# Mutating a minibinder against an Xcc1710-like domain

The target is a bacterial Xcc1710-like domain-containing protein.

Target sequence: MIDTRFSFILLRMPLTEDNITSRYSISAYSPDGIVVNNQNYRQSLVLSAQTINSPWPVRSISELDESSLQIVLDMNPDVVLLGTGERQEFPEARIFALLGQQGIGLEVMNNGALCRTFNILVAEDRAVVAAIMLAG

Starting binder: QARIDPEAFRALSDRERIAVIGFANVFPDLGNAEETREALRDNLLENRKHGGSYTLEQIERMVQTVVQ

Predicted structure:
Amino acid sequence: MIDTRFSFILLRMPLTEDNITSRYSISAYSPDGIVVNNQNYRQSLVLSAQTINSPWPVRSISELDESSLQIVLDMNPDVVLLGTGERQEFPEARIFALLGQQGIGLEVMNNGALCRTFNILVAEDRAVVAAIMLAG
Amino acid sequence: QARIDPEAFRALSDRERIAVIGFANVFPDLGNAEETREALRDNLLENRKHGGSYTLEQIERMVQTVVQ
């Protein structure tokens, strides 16, 4: 794997030590973005303790469908936290049914509540996926 | 100030606990327990209306975790 040597050696990070982190956590949020592990995300995203996917092509509740939720399902969560922006907005029943058919719980909240809840659940080693809508 | 009763909270299922945590994070300054219970009940009933799977019995158990 020649490319592996190339990526580690030539840039400014030492190979060692602190770069073996297995967890994402949310350190800040605002209407303009969410900071995850010192990186600011201004577009909708999907994250777990181990993976982050941005952009997520869902900026509002009306854009949720089976296709846009596939990335969430692929992360195999026990529960999904859906962040709908500044205010809680419930999706249509078909979204609840889609996740329910897979045995996946769905909890809907504003983005501030989501960020605090996600950090708590990740600290407790729960299989949570956060799907966060940003107007971007 | 309203708060979550630890014993009642521990009796909830794991998913029910997550819902209560999420609600508590919406209202970090909980005032009167009765008002807080009504807000939580209304929120869970709205969830149920939109297709959420909580039964009325589950909703009431979650609501009763909020105490003065």
């Amino acid at each position: 794997m020649i490319d592996t040597r190339f990526s580690f050696i030539l840039l400014r990070m030492p190979l060692t030590e602190d770069n073996i982190t297995s967890r994402y956590s949310i350190s800040a949020y605002s209407p303009d973005g969410i900071v995850v592990n010192n990186q600011n995300y201004r577009q909708s995203l999907v994250l777990s303790a181990q993976t982050i996917n941005s952009p997520w092509p869902v900026r509002s509740i009306s854009e949720l469908d089976e296709s846009s939720l596939q990335i969430v399902l692929d992360m195999n969560p026990d529960v999904v936290l859906l962040g709908t922006g500044e205010r809680q907005e419930f999706p249509e029943a078909r979204i609840f049914a889609l996740l329910g058919q897979q045995g996946i719980g769905l909890e809907v909240m504003n983005n501030g509540a989501l960020c605090r809840t996600f950090n708590i659940l990740v600290a407790e080693d729960r299989a949570v996926v956060a799907a966060i809508m940003l107007a971007g | 100030q309203a708060r979550i009763d630890p014993e009642a909270f521990r009796a909830l299922s794991d998913r029910e606990r997550i819902a209560v945590i999420g609600f508590a994070n919406v209202f970090p300054d909980l005032g009167n327990a009765e008002e807080t219970r009504e807000a939580l009940r209304d929120n869970l009933l709205e969830n149920r209306k939109h297709g959420g799977s909580y039964t009325l019995e589950q909703i009431e158990r979650m609501v009763q975790t909020v105490v003065q």

Every structure and binding outcome here is a computed prediction, not a laboratory measurement.

## Alanine in place of Arg15, valine in place of Ile21

What happens when two binder side chains shrink together: Arg15, which meets target Gly105 and forms a salt bridge with Glu107, and Ile21, which rests on target Ile120?

The variant scores far below the starting design, which remains the incumbent, or best so far. It cannot be placed reliably on the target, and neither mutation can be blamed alone.

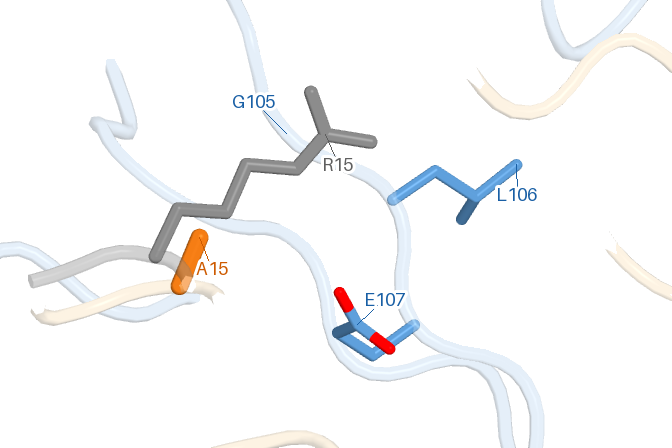
Alanine (orange) in place of Arg15 (gray), with target Gly105, Leu106 and Glu107 (blue). Only one of the repeated predictions is pictured each time, with dashes for its possible hydrogen bonds; some don't hold up in repeat predictions, and the text doesn't count them.

## Arginine in place of Asn25, glutamine in place of Asn47

Binder Asn25 touches target Ala113 and hydrogen-bonds with Arg116 and Thr117, while binder Asn47 lies against target Phe90 and Phe96. How do longer side chains fare?

The modelled interaction gets weaker. Gln47 keeps both contacts, but Arg25 loses the hydrogen bonds and brings positive charge near target Arg116, a plausible cost.

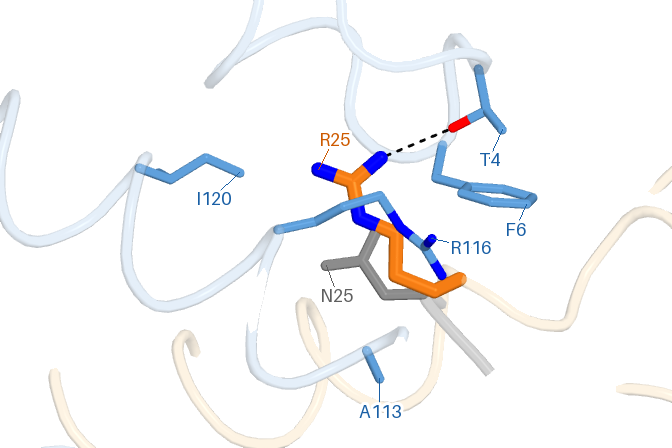
Arginine in place of Asn25, with target Ala113, Arg116 and Ile120.

## Leucine in place of Ile18

Ile18, in the binder's second helix, nestles against target Val79 and Leu121. What does its isomer do?

It ranks far lower. Leucine reaches the same residues, but the binder shifts and its Asn25 loses its hydrogen bonds. Isoleucine's branching probably helps seat the helix.

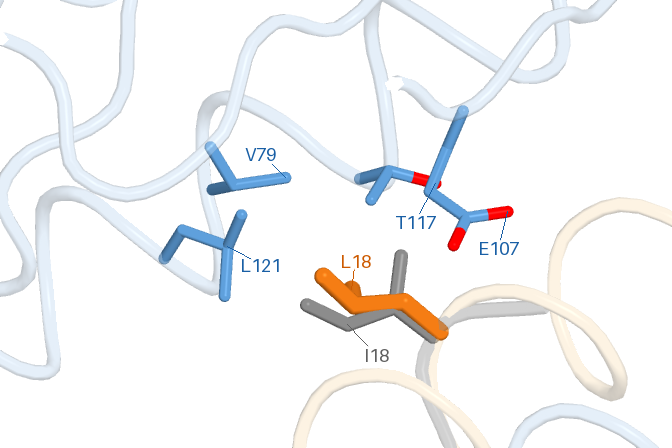
Leucine in place of Ile18, with target Val79 and Leu121.

## Tyrosine in place of Gly52

What follows when an aromatic ring is added at Gly52, a binder loop residue that grazes target Phe96?

The mutation is predicted to weaken binding greatly, and no dependable arrangement emerges. The loop may need glycine's small size or backbone freedom.

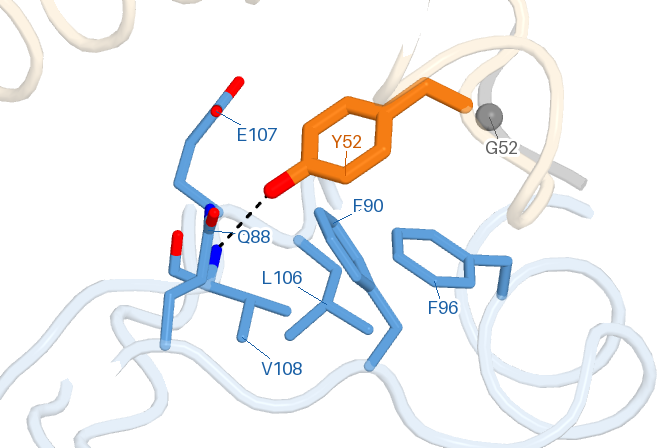
Tyrosine in place of Gly52, with target Phe90, Phe96 and Glu107.

## Phenylalanine in place of Tyr54

Binder loop residue Tyr54 hydrogen-bonds to target Glu107. What comes of removing its hydroxyl?

This trial scores below the incumbent. The ring now only brushes Glu107, suggesting that the bond to the carboxylate is useful.

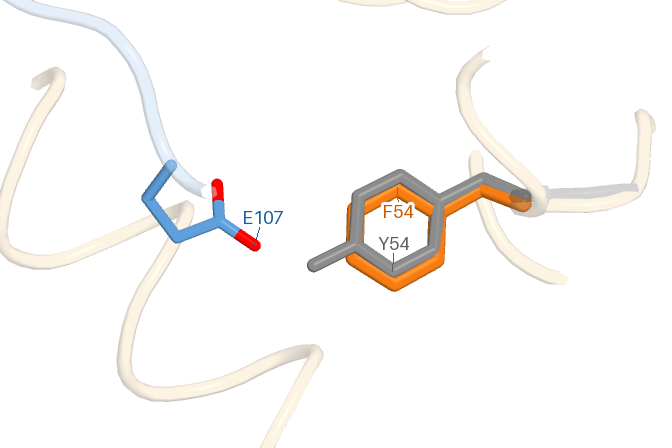
Phenylalanine in place of Tyr54, with target Glu107.

## Glutamine in place of Asn43

Asn43, in the binder's third helix, hydrogen-bonds to target Gln88. What if its amide extends one carbon farther?

The design ranks lower. Gln43 loses the bond and merely skims target Gln88, Phe90 and Val108, so the shorter reach seems to fit better.

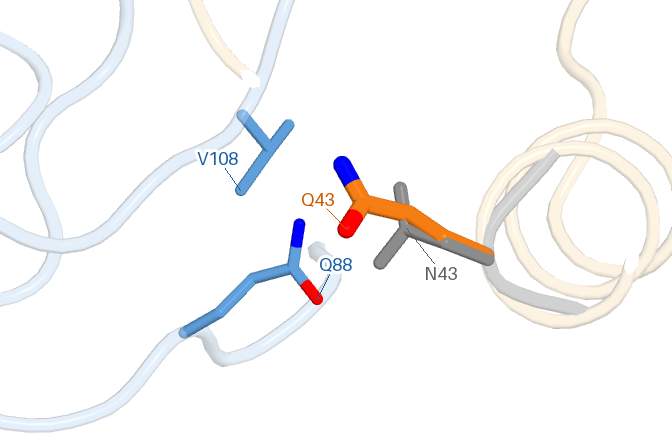
Glutamine in place of Asn43, with target Gln88 and Val108.

## Glutamine in place of Glu46

Binder Glu46 leans on target Phe90 from the third helix. How does a neutral counterpart compare?

It ranks about level, and the incumbent stays. The binder shifts, but Gln46 still meets Phe90, so this contact probably depends little on charge.

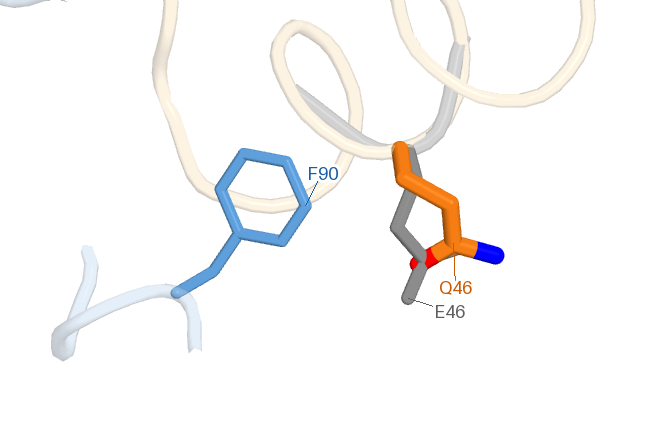
Glutamine in place of Glu46, with target Phe90.

## Valine in place of Gly22

Gly22, in the binder's second helix, has only faint contact with target Met109, Ala113 and Thr117. What does a branched side chain change?

The modelled interaction gets stronger, making this the new incumbent. Val22 presses against target Glu107 and Met109, probably filling unused space. As the binder resettles, its Ile18 reaches target Arg126, though its Asn25 loses the bond to target Thr117.

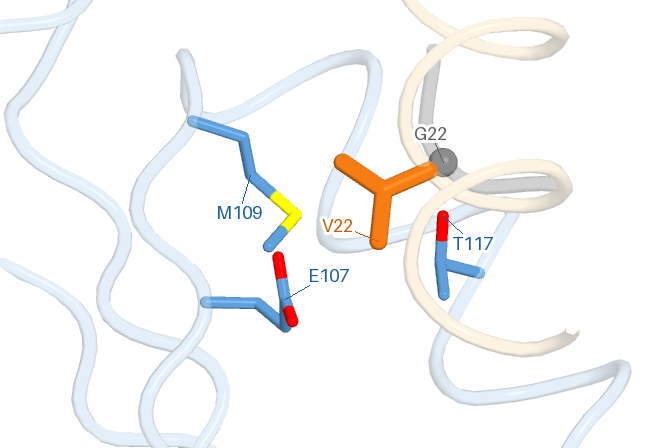
Valine in place of Gly22, with target Glu107, Met109 and Thr117.

## Valine in place of Ala24

How does valine fare further along that helix, where binder Ala24 touches target Phe8?

It scores below the incumbent. The binder moves and Val24 finds no lasting contact, perhaps because it is too bulky to sit where alanine does.

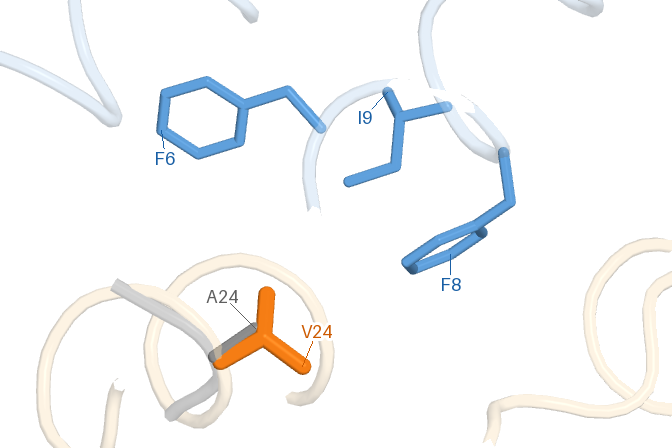
Valine in place of Ala24, with target Phe6, Phe8 and Ile9.

## Threonine in place of Pro6

What is the effect of replacing Pro6, which sits in the binder's first helix without a consistent target contact?

The ranking hardly changes, and the mutation is not kept. Despite a shift in the binder, Thr6 also lacks a partner, which likely explains the indifference.

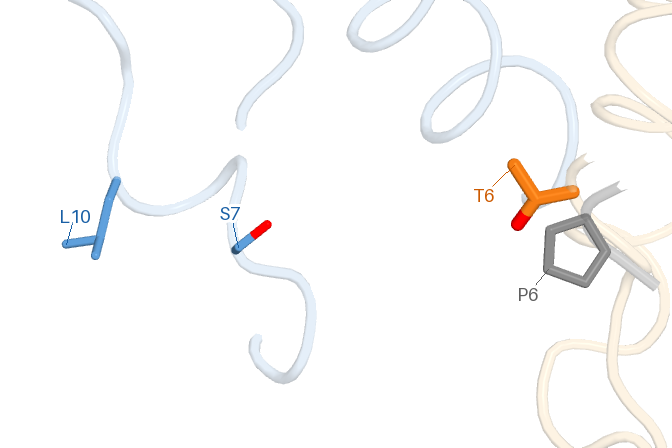
Threonine in place of Pro6, with target Ser7 and Leu10.

## Glutamate in place of Asp14

Binder Asp14, in the second helix, just reaches target Arg126. What does a longer acid do?

It is predicted to weaken binding. Glu14 forms a salt bridge with Arg126 but also approaches target Asp78 as the binder shifts. Repulsion between the acids may outweigh the new bridge.

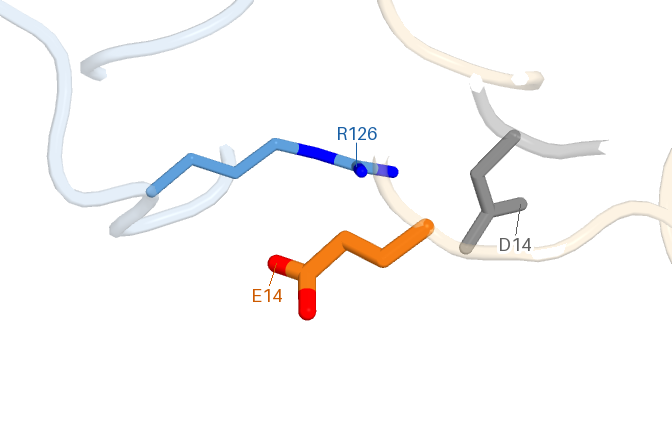
Glutamate in place of Asp14, with target Arg126.

## Aspartate in place of Val22, methionine in place of Phe27

Binder Val22 contacts target Glu107 and Met109, and binder loop residue Phe27 grazes target Phe6. What if both change?

The pair ranks far lower, with no trustworthy placement. An acid beside Glu107 and nonpolar Met109 is a likely problem, although Met27 may contribute.

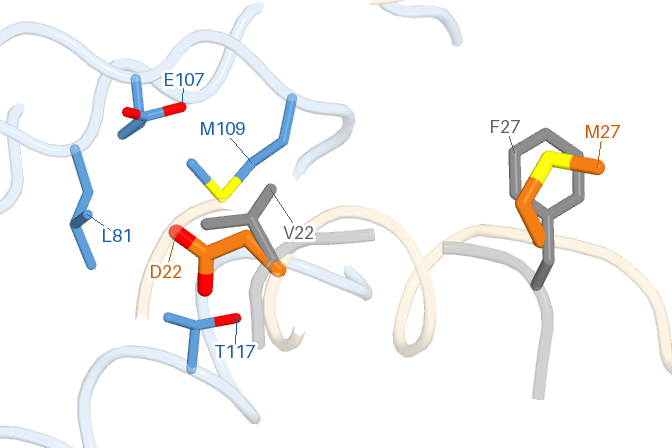
Aspartate in place of Val22 and methionine in place of Phe27, with target Glu107 and Met109.

## Lysine in place of Ala8, glutamine in place of Arg15

Ala8, in the binder's first helix, has no stable target contact, while its Arg15 meets target Gly105 and pairs with Glu107. What results from moving the positive charge from position 15 to 8?

The variant scores above the incumbent, and both mutations are carried forward. In the shifted complex, Lys8 has no regular partner and Gln15 only brushes Gly105 and Glu107. These contacts do not explain the gain, but the salt bridge appears dispensable here.

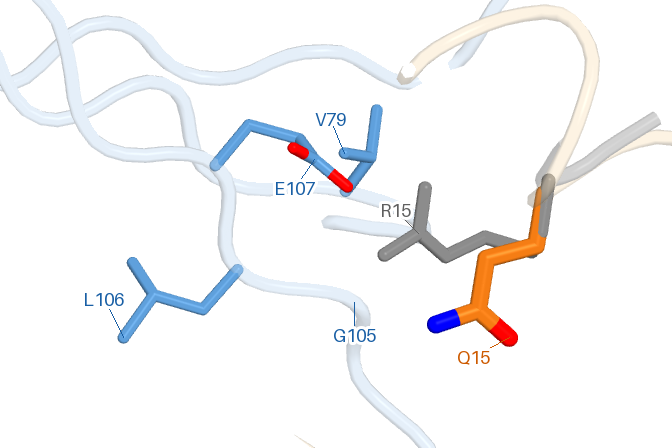
Glutamine in place of Arg15, with target Val79, Gly105 and Glu107.

## Leucine in place of Gln15

Binder Gln15 lightly touches target Gly105 and Glu107. How does a hydrophobic residue compare?

The modelled interaction gets much weaker. Leu15 settles on target Val79 and Gly105, and binder Ile4 gains contact with target Phe8, but the binder moves. A polar residue may better suit this spot near Glu107.

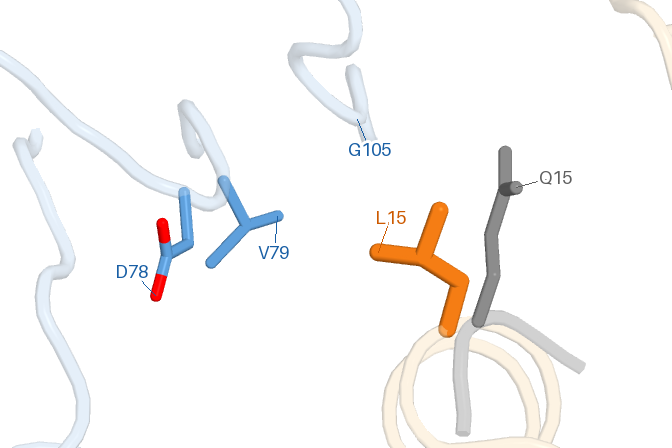
Leucine in place of Gln15, with target Asp78, Val79 and Gly105.

## Glycine in place of Asn25, threonine in place of His50

Binder Asn25 now lies against target Phe8, Ala113 and Arg116, and binder His50 against target Phe90. What do smaller residues bring?

They score far below the incumbent. In the shifted binder, Thr50 keeps its contact and adds a backbone hydrogen bond with target Ala93, while Gly25 retains only a backbone bond to Arg116. Lost packing and a looser helix could be responsible, though neither mutation is isolated.

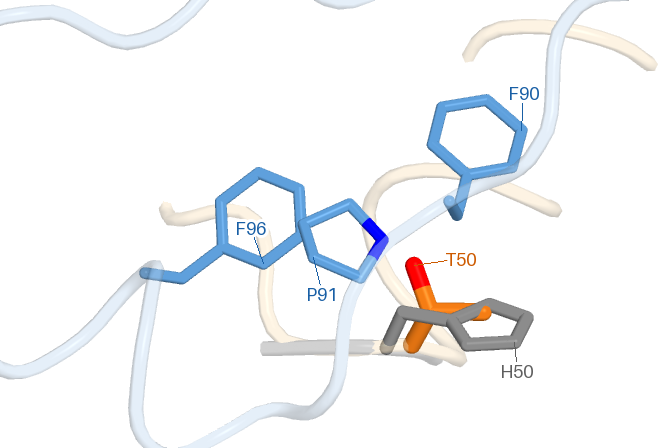
Threonine in place of His50, with target Phe90, Pro91 and Phe96.

## Isoleucine in place of Asn47

Binder Asn47 faces the rings of target Phe90 and Phe96. What happens when it turns nonpolar?

The mutation is predicted to weaken binding sharply. Ile47 touches both rings, but the binder shifts and its Asn43 loses the bond to target Gln88. The branched shape may displace the third helix.

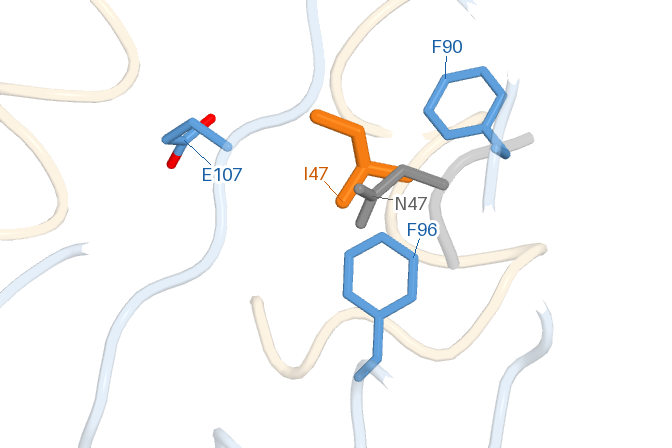
Isoleucine in place of Asn47, with target Phe90, Phe96 and Glu107.

## Glutamine in place of Val26

Val26, in the binder's second helix, rests on target Ala113. How does a longer, polar side chain fare?

It ranks higher and becomes the incumbent. As the binder adjusts, Gln26 keeps that contact, reaches target Gln88, Met109 and Asn110, and hydrogen-bonds to Asn110's backbone and side chain. Its length and amide probably engage groups that valine cannot.

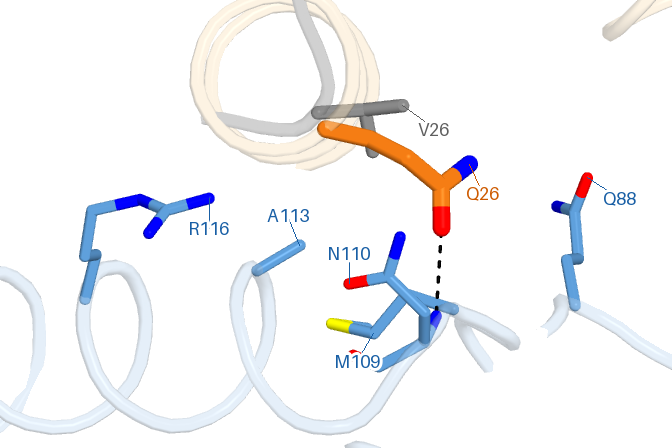
Glutamine in place of Val26, with target Gln88, Met109, Asn110 and Ala113.

## Lys8, Gln15, Val22 and Gln26 together

The best design carries these four mutations, ranks far higher than the start and has a confidently predicted interface.

Final binder: QARIDPEKFRALSDQERIAVIVFANQFPDLGNAEETREALRDNLLENRKHGGSYTLEQIERMVQTVVQ

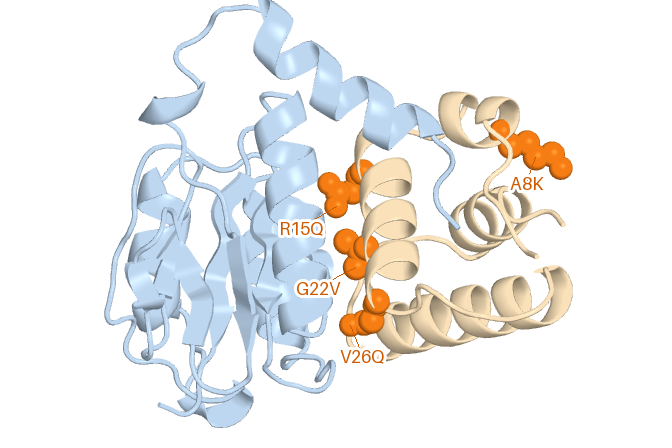
The final complex, with the target pale blue, the binder pale orange and its changed side chains as orange spheres.

What does this target want from a binder?

On the binder's second helix, the predictions favor isoleucine at 18 against target Val79 and Leu121, a compact hydrophobe at 22 against target Met109, asparagine at 25 beside target Arg116 and Thr117, and a long amide at 26 for target Asn110. On the third helix they favor short amides, at 43 for target Gln88 and at 47 for target Phe90 and Phe96. The following loop does best keeping Gly52 and the hydroxyl of Tyr54, and position 15 seems to prefer a polar residue, charged or not.

They disfavor added bulk at binder positions 24 and 52, new charges beside like charges on the target, and the hydrophobic replacements tried at 15 and 47. An extra contact or salt bridge does not by itself ensure stronger predicted binding.